Minibinder mutants against a eukaryotic peptidyl-prolyl cis-trans isomerase

Target sequence: MLLPRVFFDIDRDNERLGRVIFELFSHEVPITAENFRCLCTGERGIGPVSKVPLHYKGSIFHRIIDGFMLQGGDFVRRNGTGGESIYGPTFPDEDLKRQHDMDGLLSMANRGPNTNSSQFFITVRPTPHLDGKHTVFGRVIHGMEIVHNLEKTPVDKKDCPTTLVKIAHCGELELRIPPELRRKYPILPDPTW

Starting binder sequence: MNEEAIKLMESFDVFEDKDGYVYVIIRSKKDGKDWVAPLPKNPTDEQIAEAVEKLIEKFAKAQ

In silico complex, binder last:
């Protein structure tokens, strides 16, 4: 089964660190995964509530806790108090069964039950105390070394990075299989489904 | 050709963003680990095929 793949290109203090690629668990949490995918592409345009683009491009990681997680996705207020989903201000918890059992997981930040919006976090270790409280919807498949580099970014007393950590670009990856390659390796996915 | 190595792959994909950056991705059945090879921007079909062959060889040698 072909799951969506999206990316962030991350700058820290105007230095490009590289690209992080995620795979989204659309088979388990299609509503939550679709929200994140669209916020990576920006395809839904301007949010009717916030009046800003529904797009992670240019947004920041406003909270980084060494040994725990990186948090971002507040493209409205850029400080953890805002956000907007493609469905409106918030949407329900879709499925809370997947555990926070490794580093590199994508999970929805929230303010309690059924308050998902656009904020997310990336785990840098297992975080089992979050199990049953946050929807896990994807994982890092490339660039985990960049995530761990960002984990060590200096922060202030409120865990806000003291240098700007920005999603400079983001988007979605699509299949790109030359016909000759498909003939040689029949295991490769067929873009027509 | 590395037919034995292909049997050890859970998945094998080639992906592109809208700006022409391409990635070859192999997922191992053994541990679920992703092997990723990025290509330069706007690669030709031949460059993609070459990168695929190189990644398969690298994966095969690590088994």
């Amino acid at each position: 089964m072909l799951l969506p793949r999206v990316f962030f290109d991350i700058d820290r203090d105007n230095e490009r660190l590289g690209r992080v690629i995620f795979e989204l668990f659309s088979h388990e949490v299609p509503i939550t995964a679709e929200n994140f995918r669209c916020l990576c592409t920006g395809e839904r345009g301007i949010g009717p509530v916030s009046k800003v683009p529904l797009h992670y491009k240019g947004s920041i990681f406003h909270r980084i806790i060494d040994g725990f997680m990186l948090q971002g996705g507040d493209f409205v207020r850029r400080n953890g108090t805002g956000g907007e989903s493609i469905y409106g201000p918030t949407f329900p918890d879709e499925d809370l069964k997947r555990q926070h059992d490794m580093d590199g997981l994508l999970s929805m930040a929230n303010r309690g039950p059924n308050t998902n919006s656009s904020q997310f976090f990336i785990t840098v270790r297992p975080t089992p105390h979050l199990d049953g409280k946050h929807t896990v919807f994807g994982r890092v498949i490339h660039g985990m070394e960049i995530v761990h580099n960002l984990e060590k970014t200096p922060v202030d007393k409120k865990d806000c990075p003291t240098t700007l950590v920005k999603i400079a670009h983001c988007g979605e990856l699509e299949l790109r299989i030359p016909p000759e390659l498909r003939r040689k390796y029949p295991i490769l996915p067929d873009p027509t489904w | 050709m590395n037919e034995e190595a292909i049997k050890l792959m859970e998945s094998f994909d080639v992906f592109e963003d809208k700006d022409g950056y391409v990635y070859v991705i192999i997922r191992s059945k053994k541990d679920g680990k992703d092997w990723v090879a990025p290509l330069p921007k706007n690669p030709t079909d031949e460059q993609i095929a070459e990168a695929v062959e190189k990644l398969i060889e690298k994966f095969a040698k690590a088994q």

All structures and binding effects here are computed rather than measured, and may be mistaken.

1. V36L enlarges a residue on binder strand 3 that rests against target H142. Following V36L, predicted binding to the target is reduced, and the starting design remains the incumbent. Leucine still meets H142 but finds no new partner, so its extra bulk may simply fit less well.

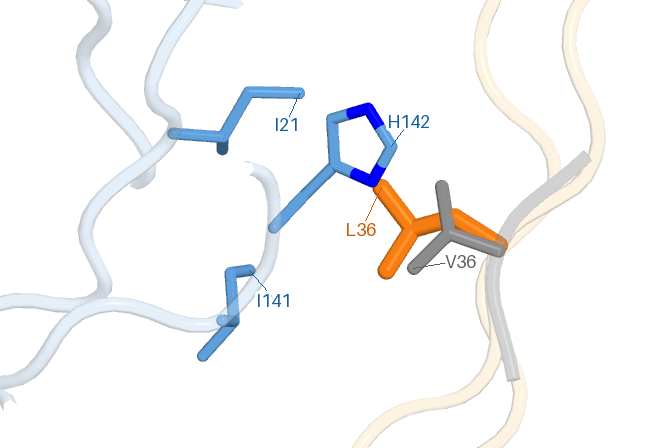
V36L with target I21, I141 and H142, showing the old side chain in gray, the new one in orange and target residues in blue. Throughout, dashed lines are the polar contacts of just the one model drawn; a bond that most other predictions lack is treated as absent in the text.

2. I25M changes a residue on binder strand 2 that lies against target R5. Once I25M is in place, the binder is predicted to bind far more tightly, and this mutant becomes the incumbent. Methionine keeps R5 and also reaches target I21 and I141. Its longer, flexible chain probably covers a hydrophobic patch that branched isoleucine cannot reach.

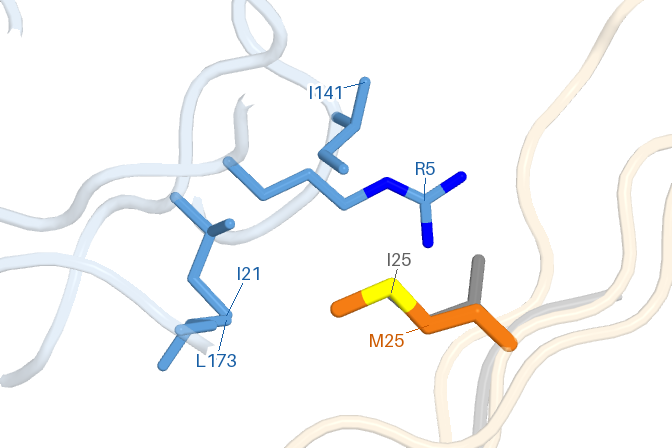
I25M with target R5, I21, I141 and L173.

3. D34W replaces an aspartate on binder strand 3 that forms a salt bridge with target R139 and touches target I141. The prediction for D34W: about the same binding, so the incumbent stays. Tryptophan gives up the bridge and lies against target R5, E23 and I141. Binder R27 loses its salt bridge to E23 but also escapes the like charge of R5. These gains and losses plausibly cancel.

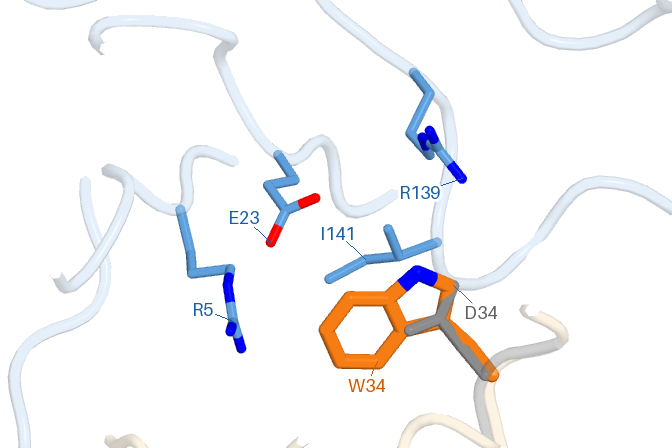
D34W with target R5, E23, R139 and I141.

4. V22A trims a residue on binder strand 2 that only grazes target R176. Where V22A is made, predicted affinity is essentially preserved, and the change is not kept. Alanine has no lasting target contact, while binder F15 and D17 shift some of theirs. The valine side chain seems to contribute little.

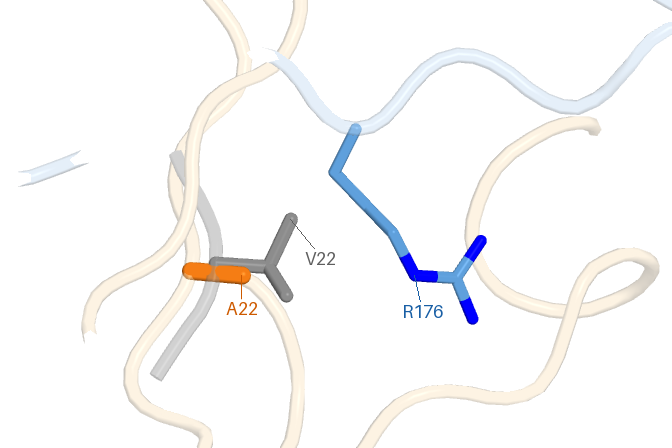
V22A beside target R176.

5. V36H puts a polar ring in place of the binder valine that touches target H142. As modelled, V36H is a large loss for binding and is dropped. Histidine hardly reaches H142, and although binder M25 picks up that residue, binder F15, D17 and Y23 lose contact with target E174, F7 and L173, respectively. Taken with V36L, this suggests a site suited to a compact nonpolar side chain.

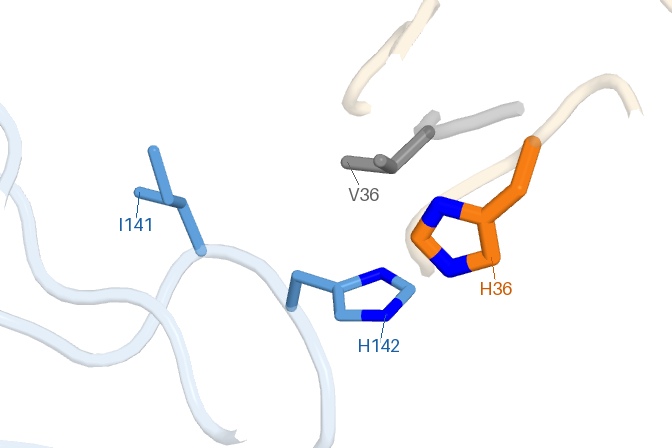
V36H with target I141 and H142.

6. D34S shortens and neutralizes the binder aspartate that pairs with target R139 and touches target I141. On evaluation, this mutant is predicted to bind far more weakly than the incumbent. Serine loses the salt bridge and only brushes I141. Unlike tryptophan, it offers no broad surface in exchange, which probably explains the difference.

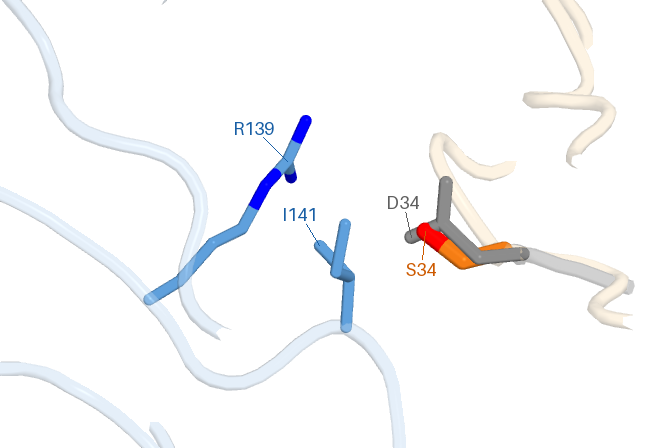
D34S with target R139 and I141.

7. V52T introduces a hydroxyl on binder helix 2, where valine sits against target L181 and Y185. Following V52T, predicted binding is largely unaltered, and valine stays. Threonine retains L181 but not Y185. Its similar shape may preserve enough of the fit.

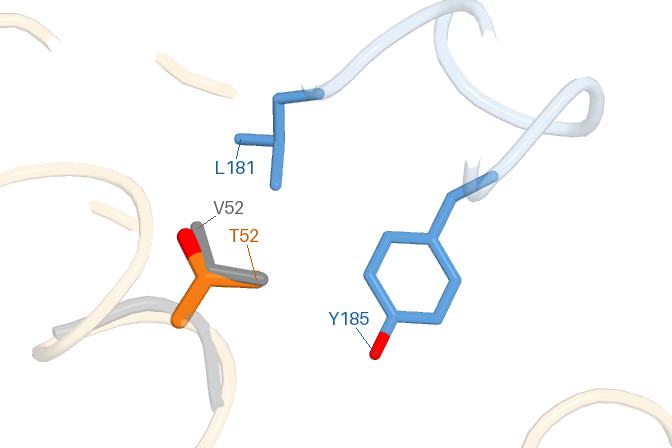
V52T with target L181 and Y185.

8. I56H changes the binder residue one helical turn further along, which also leans on target Y185. With I56H in place, the binder is expected to bind much as before, and the incumbent stands. Histidine still meets Y185, though binder E53 no longer lies against that ring. The imidazole apparently serves about as well as isoleucine here.

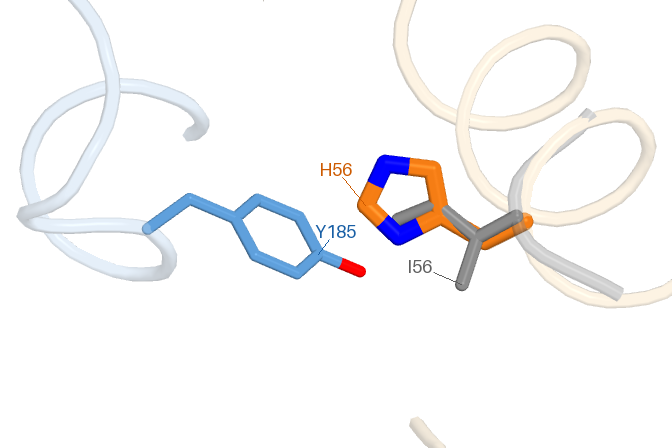
I56H beside target Y185.

9. F12Y adds a hydroxyl to a ring on binder strand 1 that nestles among target Y185, I187 and L188. The prediction for F12Y: a worse binder. Tyrosine leaves those partners and only skims target R182 and P189. Binder I6 also loses Y185 and I187, while binder D13 gains target L175 but loses its salt bridge to target R5. The hydroxyl is probably hard to bury in this hydrophobic site, unsettling the target's C-terminal loop.

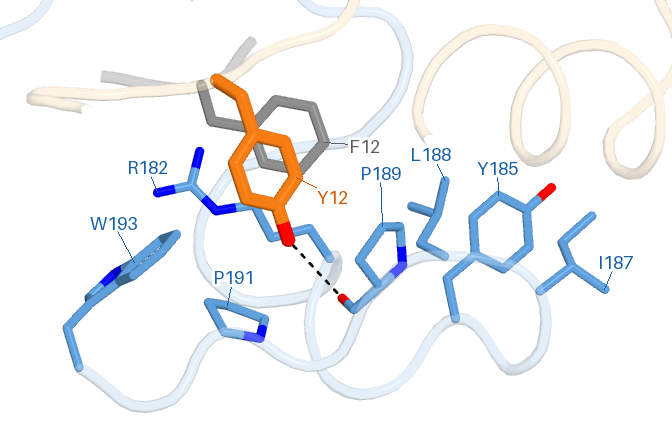
F12Y with target R182, Y185, I187, L188, P189, P191 and W193.

10. F15R puts a positive charge on binder strand 1, where phenylalanine touches target L2, R5, L173, E174 and L175. Where F15R is made, predicted affinity climbs, making I25M/F15R the incumbent. Arginine keeps those partners except L175 and hydrogen-bonds to the backbone of target L3 and L173. Binder V22 settles against target R176, while binder M25 loses target I141. The new hydrogen bonds likely outweigh the repulsion from nearby R5.

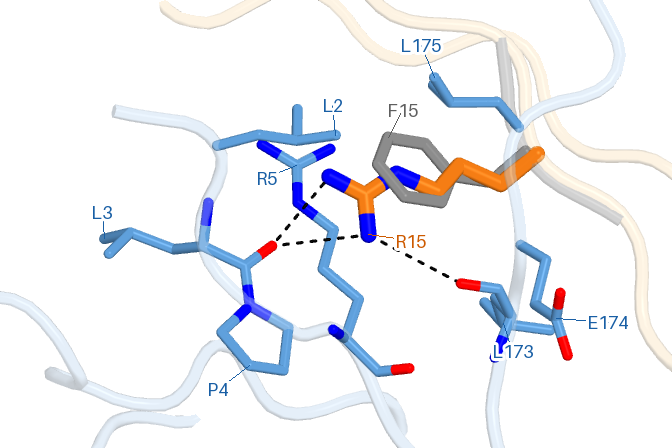
F15R with target L2, L3, P4, R5, L173, E174 and L175.

11. R15L makes the same binder position hydrophobic again, replacing the arginine that bonds to the backbone of target L3 and L173. By the prediction, R15L is a loss for binding, so arginine stays. Leucine touches target R5, L173, E174 and L175, and binder M25 trades R5 for target I141. Neither leucine nor phenylalanine can donate side-chain hydrogen bonds, which supports those bonds as the source of arginine's advantage.

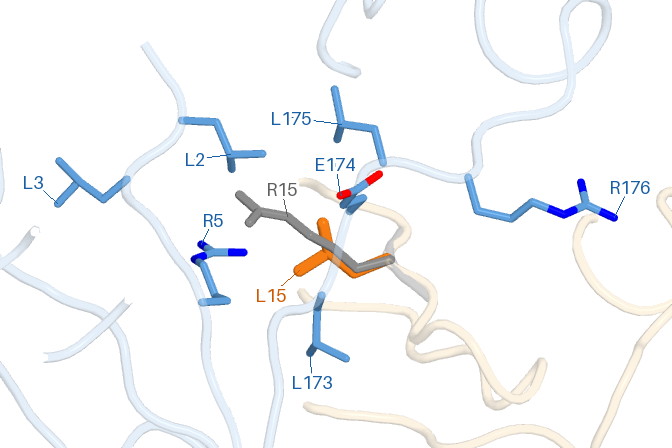
R15L with target L2, L3, R5, L173, E174, L175 and R176.

12. D34V swaps a small hydrophobic residue for the binder aspartate that bridges to target R139 and touches target I141. Once evaluated, this mutant is predicted to bind more weakly than the incumbent. Valine keeps I141 but loses the bridge. The binder's G32 backbone bonds to R139 and its M25 regains I141, while its V22 and Y23 no longer rest on target R176 and R19, respectively. Valine seems to add too little surface to repay the missing charge as tryptophan does.

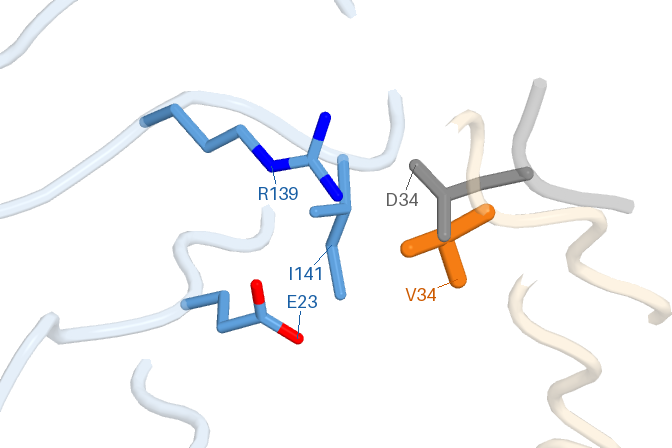
D34V with target E23, R139 and I141.

13. E16Q neutralizes a residue on binder strand 1 that has a backbone hydrogen bond with target E174 and a salt bridge with target R176. Following E16Q, computed binding is about the same, and glutamate stays. Glutamine loses the bridge but keeps the backbone bond and still lies along R176. This charge pair appears dispensable, perhaps because binder D45 also pairs with R176.

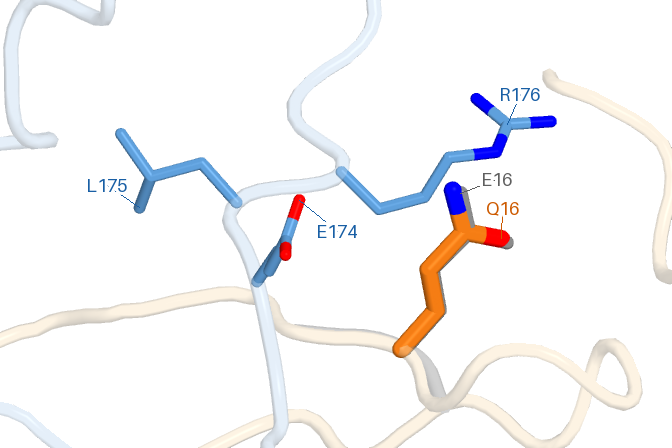
E16Q with target E174, L175 and R176.

14. V14I enlarges a residue on binder strand 1 that touches target R176 and I177 and bonds backbone to backbone with R176. Once V14I is introduced, the binder is predicted to bind about as before, so the change is left out. Isoleucine keeps the R176 interactions and exchanges I177 for target L188, with some contacts shifting elsewhere. The backbone pairing, available to either residue, is probably what counts.

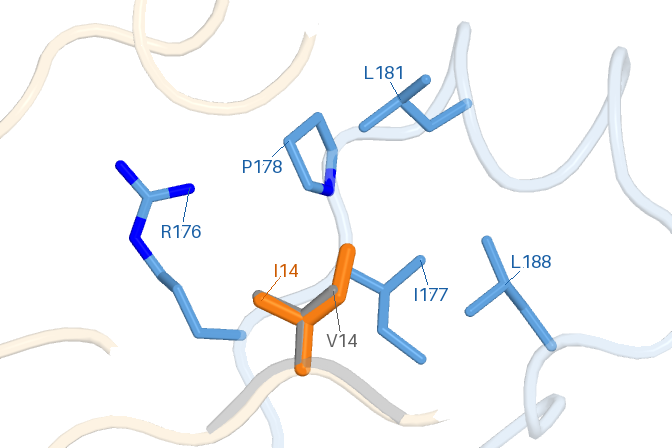
V14I with target R176, I177, P178, L181 and L188.

15. D13I removes an acid on binder strand 1 that forms a salt bridge with target R5 and rests against target P189. The prediction for D13I: a far worse binder. Isoleucine keeps P189 but cannot pair with R5, and binder V14 and V22 lose their hold on target I177 and R176, respectively. The negative charge may matter especially because binder R15 and R27 both lie near the positive R5.

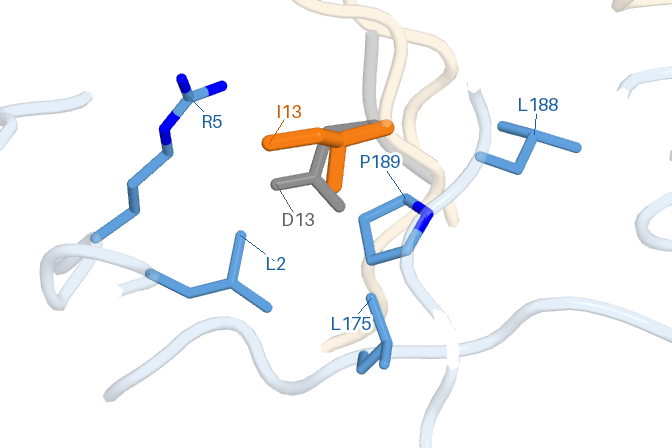
D13I with target L2, R5, L175, L188 and P189.

The best design overall is I25M/F15R, which has a confidently modelled interface and is predicted to bind far better than the start.

Final binder sequence: MNEEAIKLMESFDVREDKDGYVYVMIRSKKDGKDWVAPLPKNPTDEQIAEAVEKLIEKFAKAQ

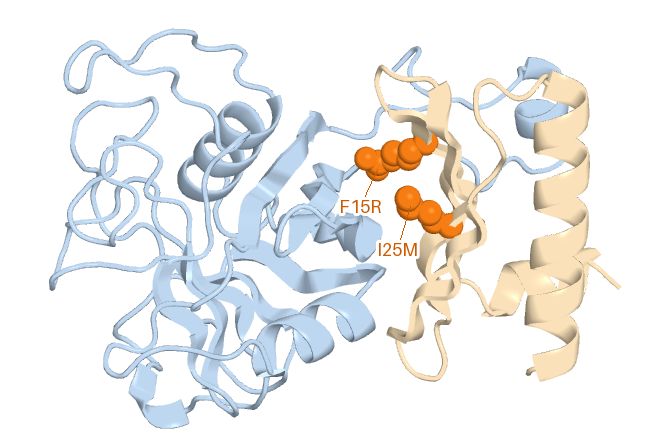
The final complex, with the target in pale blue, the binder in pale orange and the side chains changed by I25M/F15R as orange spheres.

The predictions favor a binder whose strand 1 pairs with the backbone of target E174 and R176, through binder positions 16 and 14. Along that strand they prefer phenylalanine at 12 for the hydrophobic site at target Y185, I187 and L188, aspartate at 13 for target R5, and arginine at 15 to hydrogen-bond with the target backbone. Across the binder's sheet they favor a long, flexible hydrophobic residue at 25 reaching target I21, a compact valine at 36 against target H142, and aspartate at 34 facing target R139. Of the replacements tried at 34, only tryptophan breaks even.

The changes the predictions disfavor in the binder are a ring hydroxyl at 12, loss of the acid at 13, purely hydrophobic residues at 15, small neutral residues at 34, and larger residues at 36, especially polar histidine. Binder positions 14, 16, 22, 52 and 56 each tolerate the one change tried, with no clear predicted gain.